# A minibinder interface with 2-amino-4-hydroxy-6-hydroxymethyldihydropteridine diphosphokinase

A tryptophan in an arginine-rich loop was the most distinctive residue of the site on the target, bacterial 2-amino-4-hydroxy-6-hydroxymethyldihydropteridine diphosphokinase. Variants of a 93-residue helical binder were each compared with the baseline, meaning the best design up to that point. All structures and outcomes were computed, and none was confirmed by experiment.

Target sequence: MAKAFLSIGTNLGERLENLNDALSGLAASDKIKITNVSSVYETDAVGYEDQAAFLNIAVEIETDFPPVDLLDFCLALELELGRVRLFKWGPRLIDIDVLLYDDVKIDTEKLKIPHPYMKERAFVLIPLIEISPEKSNLVDNPAILEEQGVRKIKNQVNW

Starting binder sequence: MELTEEDAPLVAELEGADEEGLRAFLEEIKGLAKRYINYGLRDGFDDEELTRDLSRFIEKIDRGEIRTKEEAKAFLRAWKAFAVSSEEVRRSR

Here is the predicted structure of the unmutated complex.
């Protein structure tokens, strides 16, 4: 089994329920074992201010999926959990991103591991470092952790 | 971007709407469009032309200037163009 880290985010509908549904969906696969889940973090919307704030968690898993198959599973789970309105280009209720997979490096058009923008996103880094403190060595610019308005709002998702 | 058969359920809903239904449709889709713009900004999608085009339609809806089904379809085309491009940025990660 490989060790992988995922970022899960949502700002539509019942946000905590969406996180619960995503965790339950991951756990339903016999190829995935959830080994750690971060607290729930909230970040204010950027742009239109009459939109819900984002909720984010980091998830540590053990998996028998190879990296591309893990990506495909996560994409399929996003579709299963749904979009607002039943059309291809509607907003997703949930985003599930693959951040890290063991110590591998993959740089293809379909999949980039380590995730290419995780170092720029406090809403990814803060939850990740909570469950894997050694990942603090990924922080190139500590200022972003304070500048992006990420706050912890709940210690545990009930899934 | 042109609306195709894959958009047929949404287009059919719009085509079937009466005046009240059109207004409700526009308000709902406007809210979703705002969420997509916010997603794009957060994910680093910064195509200024696509964002500006979609934002202009949002402003027109706020001012009551989208009144026909053809005008609503123009909004859906701007939406689709933004959504397709934004999804390409997400998939490149």
């Amino acid at each position: 089994m490989a060790k992988a880290f995922l970022s899960i985010g949502t700002n539509l509908g019942e946000r905590l329920e969406n996180l619960n549904d995503a965790l339950s969906g991951l756990a339903a696969s016999d190829k995935i074992k959830i080994t750690n889940v971060s607290s729930v973090y909230e970040t204010d919307a950027v742009g239109y201010e009459d939109q819900a704030a984002f909720l984010n968690i980091a998830v540590e898993i053990e998996t028998d999926f190879p990296p591309v198959d893990l990506l495909d599973f996560c994409l399929a789970l996003e579709l299963e959990l749904g979009r607002v309105r039943l059309f291809k280009w509607g907003p997703r209720l949930i985003d599930i991103d693959v951040l890290l997979y063991d110590d591998v490096k993959i740089d293809t058009e379909k999949l980039k591991i380590p995730h290419p923008y995780m170092k720029e996103r406090a809403f990814v880094l803060i939850p990740l470092i909570e469950i894997s403190p050694e990942k603090s060595n990924l922080v190139d610019n500590p200022a972003i952790l304070e500048e992006q308005g990420v706050r912890k709002i709940k210690n545990q998702v009930n899934w | 971007m042109e609306l195709t058969e894959e958009d047929a359920p949404l287009v059919a809903e719009l085509e079937g709407a009466d005046e009240e239904g059109l207004r409700a449709f526009l308000e709902e889709i406007k809210g979703l469009a705002k969420r997509y713009i916010n997603y794009g900004l957060r994910d680093g999608f910064d195509d200024e032309e696509l964002t500006r085009d979609l934002s202009r339609f949002i402003e027109k809806i706020d001012r009551g200037e989208i009144r026909t089904k053809e005008e609503a379809k123009a909004f859906l085309r701007a939406w689709k163009a933004f959504a397709v491009s934004s999804e390409e940025v997400r998939r490149s990660r």

Binder helices 1 and 4 flanked that tryptophan, W89, while helix 2 ran from the target's R85 past Y48 and Q51 to F123. Every swap was made in the binder.

## Helices 1 and 2 against the target's loops

Applied to the starting baseline, L to M at position 41 was predicted to be binding-neutral. Leucine had rested against the target's V46, and methionine, also nonpolar, met the neighboring G47 instead. Binder R93 lost its salt bridge to target D97, and the baseline was unchanged.

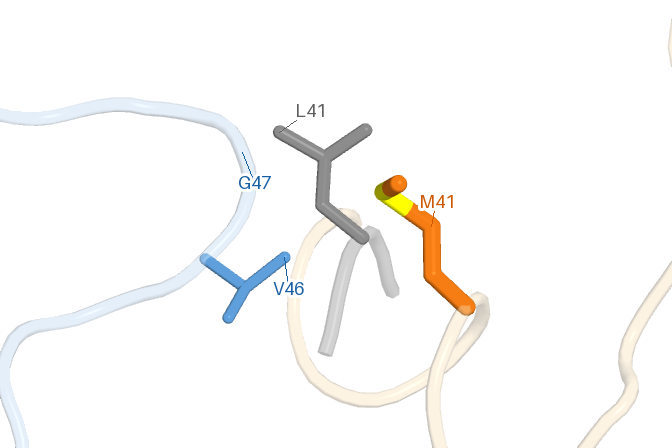
L to M at position 41 beside target V46 and G47, with the old side chain gray, the new one orange and target residues blue. The close-ups each come from a single predicted structure, whose polar contacts are dashed; the text follows the consensus of the predictions, so the two can differ.

With P to M at position 9, the binder was expected to bind about equally well. Proline had no consistent contact and methionine only grazed the target's L86, suggesting a peripheral position. Binder S55 lost its hydrogen bond to target Y48, and proline was retained.

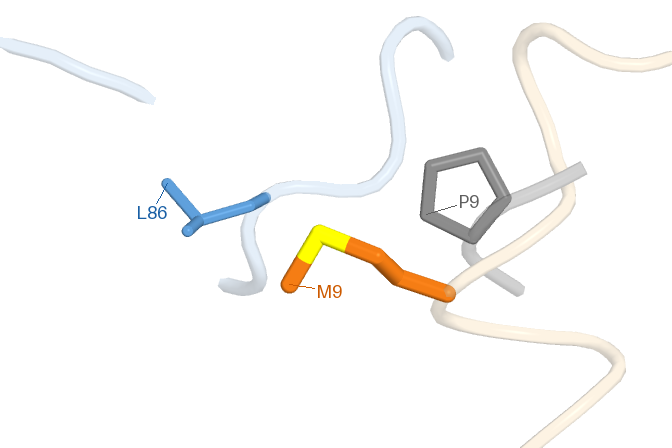
P to M at position 9 beside target L86.

E to I at position 6 with K to Y at position 34 yielded a binder predicted to grip far less firmly. E6 had formed a salt bridge with the target's K88 and a hydrogen bond to W89. K34 had lain against the target's Y48 and Q51 while pairing with D50. Both swaps removed a complementary charge, but the new binder could not be placed reliably, and neither could be blamed alone. The pair was discarded.

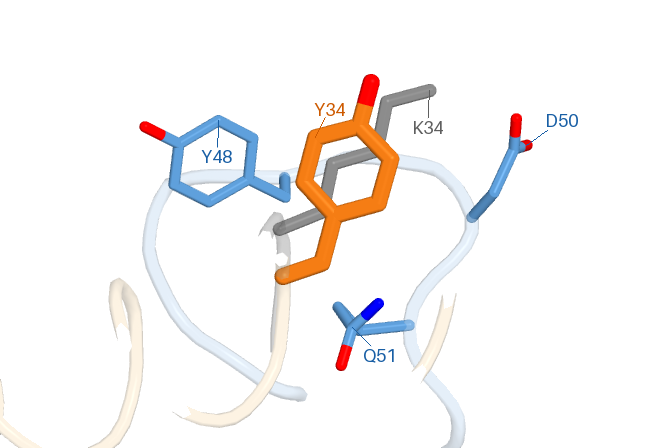
K to Y at position 34 beside target Y48, D50 and Q51.

For Y to S at position 36, the computed call was better. Tyrosine had hydrogen-bonded to the target backbone at W89 and G90 and covered G90 and P91, whereas serine only brushed P91. Binder D7 replaced E6 as a hydrogen-bond partner of target W89, and binder L10 and L32 gained packing against target W89 and R85, respectively. The smaller side chain may have let this loop settle against the binder. This design became the baseline.

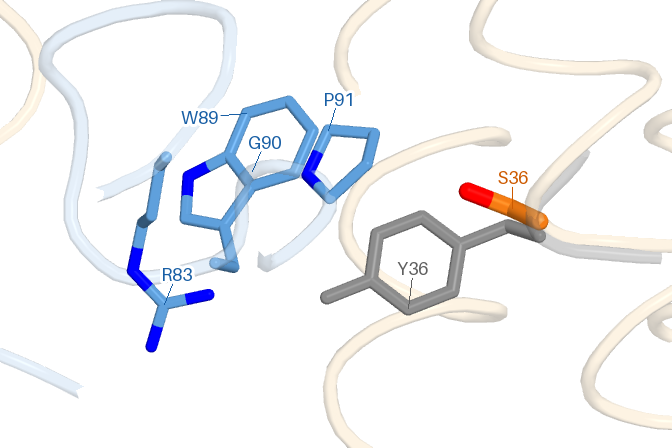
Y to S at position 36 beside target R83, W89, G90 and P91.

## Helix 2 near target F123 and Q51

R to Y at position 42 appeared inconsequential for predicted binding. Arginine had lain against the target's F54 and F123. Tyrosine kept the F123 contact and added a backbone hydrogen bond with target R121, perhaps an even trade. Arginine stayed.

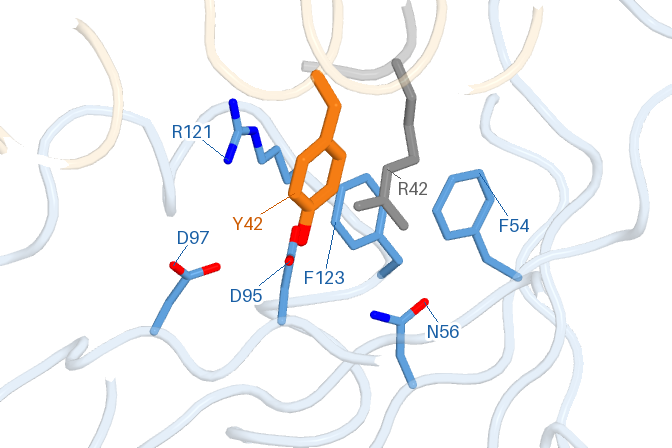
R to Y at position 42 beside target F54, R121 and F123.

G to Y at position 31 seemed to enhance modelled affinity. Glycine had scarcely reached the target's Q51, whereas tyrosine packed against it and made backbone hydrogen bonds with Q51 and A52. Nearby, binder R35 shifted a hydrogen bond from target Q51 to N11. The large ring probably filled unused space along this polar loop, and the swap was carried forward.

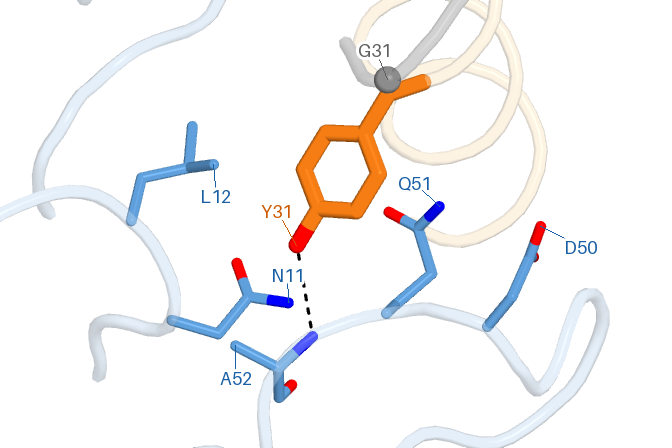
G to Y at position 31 beside target N11, Q51 and A52.

Applied to the baseline, N to Y at position 38 with A to V at position 83 was predicted to disfavor binding strongly. The asparagine had hydrogen-bonded to the target backbone at V46 and Y48, while tyrosine offered only packing against Y48 and F54. Position 83 touched target W89 before and after, although binder V84 lost that contact. The missing hydrogen bonds were a plausible cause, but the swaps were not separated, and both were dropped.

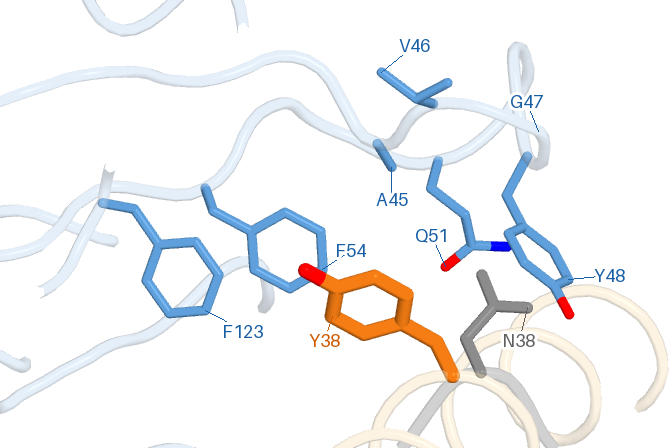
N to Y at position 38 beside target V46, G47, Y48 and F54.

## The target's acidic patch and tryptophan loop

With I to Y at position 29 and R to N at position 90, the binder was expected to bind better. Isoleucine had only skimmed the target's R85, whereas tyrosine met the aromatic ring of F87. R90 had formed salt bridges with the target's E78, D95 and D97 while lying near the positive R92; asparagine made no lasting contact. Both swaps entered the baseline, although this design alone could not divide the credit.

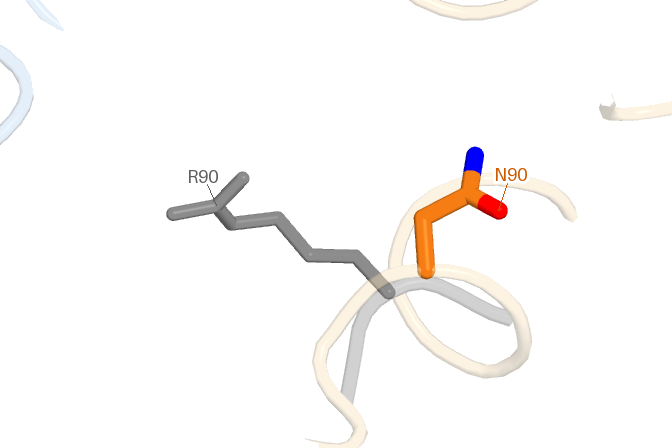
R to N at position 90, with the old binder laid onto the new pose and no target residue near enough to draw.

The reversal, N to R at position 90, yielded a binder predicted to grip less firmly. Arginine regained its salt bridges to the target's E78, D95 and D97, but again approached R92, and binder Y31 lost its hydrogen bond to target A52. Repulsion, or the cost of stripping water from charged groups, may have outweighed the ion pairs. Asparagine was kept, now with evidence that it was preferred on its own.

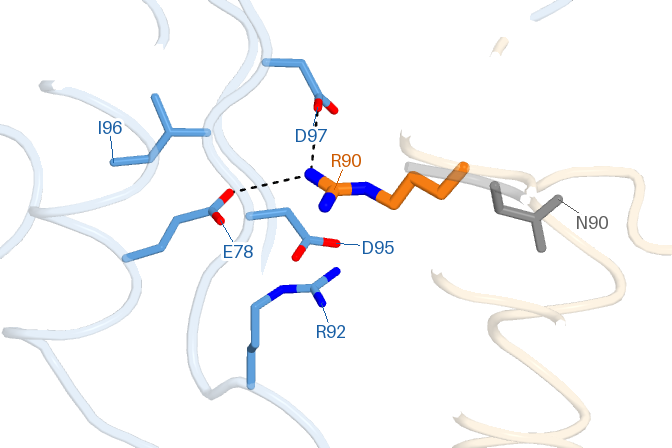
N to R at position 90 beside target E78, R92, D95 and D97.

For D to I at position 7 with R to W at position 42, the computed call was far worse. D7 had hydrogen-bonded to the target's W89, which an isoleucine side chain cannot do. R42 had rested on the target's F123, close to the like-charged R121. No reliable arrangement emerged for the new complex, so its contacts could not explain the drop. Neither swap was kept.

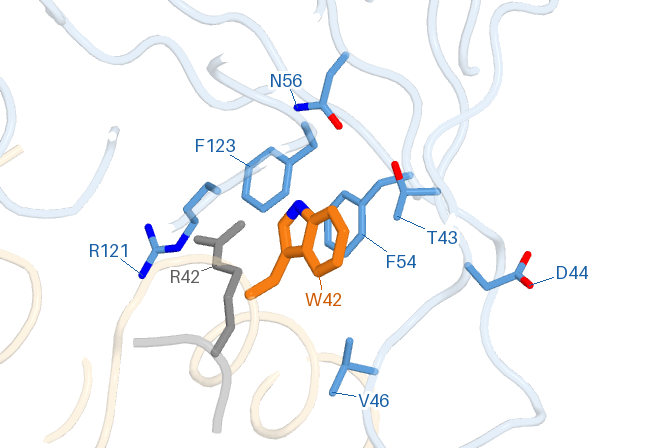
R to W at position 42 beside target F54, N56, R121 and F123.

## Helix 2 near target N11 and Q51

Y to F at position 29 with Y to N at position 31 appeared detrimental to predicted binding. Phenylalanine preserved the packing against the target's F87 and added R85. Asparagine hardly reached the target's Q51, giving up the tyrosine's packing and its backbone hydrogen bonds with Q51 and A52. The contacts pointed toward position 31 without isolating it, and both tyrosines stayed.

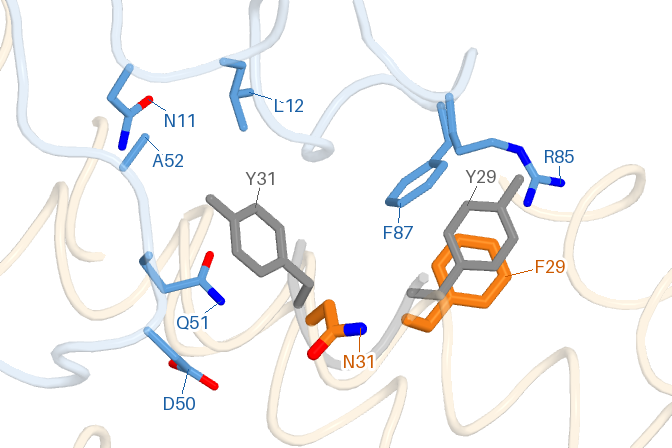
Y to F at position 29 and Y to N at position 31 beside target Q51, A52, R85 and F87.

R to T at position 35 with Y to Q at position 39 seemed to enhance modelled affinity. R35 had hydrogen-bonded to the target's N11 and the backbone of R92. Q39 took over those bonds, abandoning the tyrosine's contacts with target F54 and D95. The shorter T35 still touched the target's L12, and added packing against P91 and a further hydrogen bond to Q51. The swaps may have worked cooperatively, and both were carried forward.

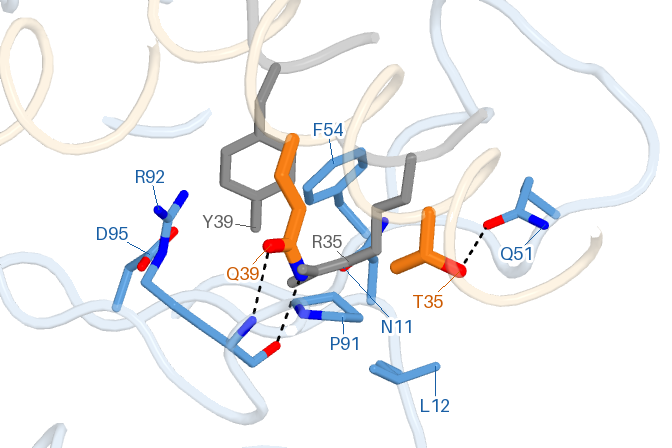
R to T at position 35 and Y to Q at position 39 beside target N11, L12, Q51, P91 and R92.

## The edges of the site and the middle of helix 2

Applied to the baseline, D to S at position 43 with S to Y at position 92 was predicted to be binding-neutral. The first swap removed a negative charge near the target's D95, leaving a faint contact with R121. At position 92, serine had just reached the target's E109 and K112, whereas tyrosine hydrogen-bonded to the backbone from E109 to K112 and packed against L111, K112 and H115 to Y117. The contacts did not explain the lack of gain, and the baseline stood.

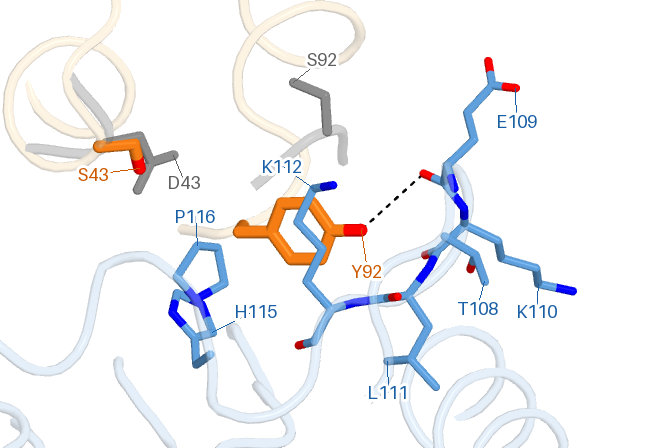
D to S at position 43 and S to Y at position 92, with target T108 to K112, H115 and P116 drawn and the old binder laid onto the new pose.

With K to H at position 34 and T to M at position 35, the binder was expected to bind far worse. Histidine still touched the target's Y48 and Q51 but lost the salt bridge to D50. Methionine kept the packing against target L12 and P91 but lost the hydrogen bonds to Q51. Binder N38 also lost packing against target G47 and Y48. Packing apparently could not replace the polar contacts, and the pair was rejected with each swap's share unresolved.

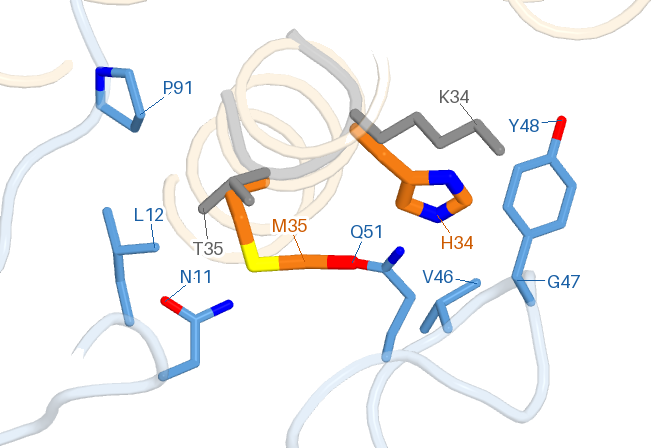
K to H at position 34 and T to M at position 35 beside target L12, Y48, Q51 and P91.

E to K at position 13 yielded a binder predicted to grip about as firmly. Glutamate had paired with the target's R85, and lysine found no regular partner. That salt bridge may have been dispensable because binder E28 also paired with R85. Glutamate was retained.

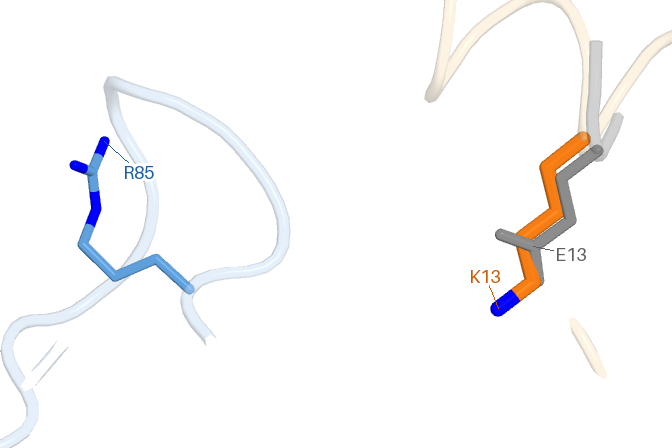
E to K at position 13 beside target R85.

## The whole interface

The best design carried Y29, Y31, T35, S36, Q39 and N90. Its predicted binding was far better than that of the start, and its interface was modelled with confidence.

Final binder sequence: MELTEEDAPLVAELEGADEEGLRAFLEEYKYLAKTSINQGLRDGFDDEELTRDLSRFIEKIDRGEIRTKEEAKAFLRAWKAFAVSSEEVNRSR

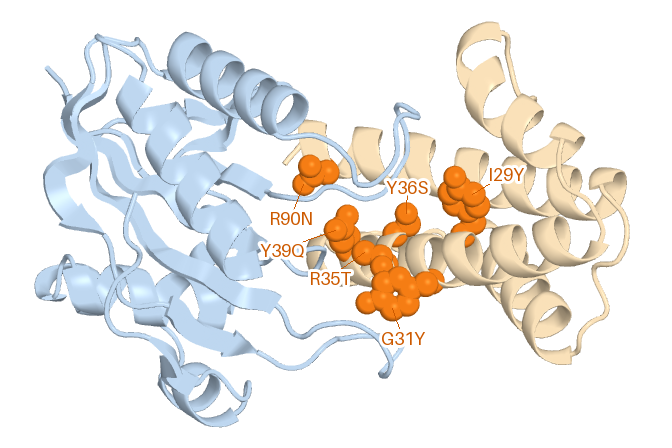
The final complex, with the target pale blue, the binder pale orange and side chains that differ from the start as orange spheres.

The predictions favored a helix 2 that met the target's V46 to A52 loop with well-placed polar groups: tyrosine at binder position 31, a positive charge at 34, a short hydroxyl side chain at 35 and a small amide at 38. Glutamine at 39 linked the target's N11 and R92. The tryptophan loop was served by an aromatic ring at binder position 29 against target F87, and a hydrogen-bond acceptor at 7 for target W89. Apart from position 31, these preferences rested on paired swaps.

Single swaps favored serine over a bulky tyrosine at 36 and neutral asparagine over arginine at 90, even though the larger residues made more contacts. Positions 9, 13 and 41 tolerated the swaps tried, and 42 tolerated tyrosine. The predictions weighed most heavily against paired swaps that gave up hydrogen bonds or salt bridges to the target's Y48 and W89 loops in exchange for nonpolar or aromatic side chains.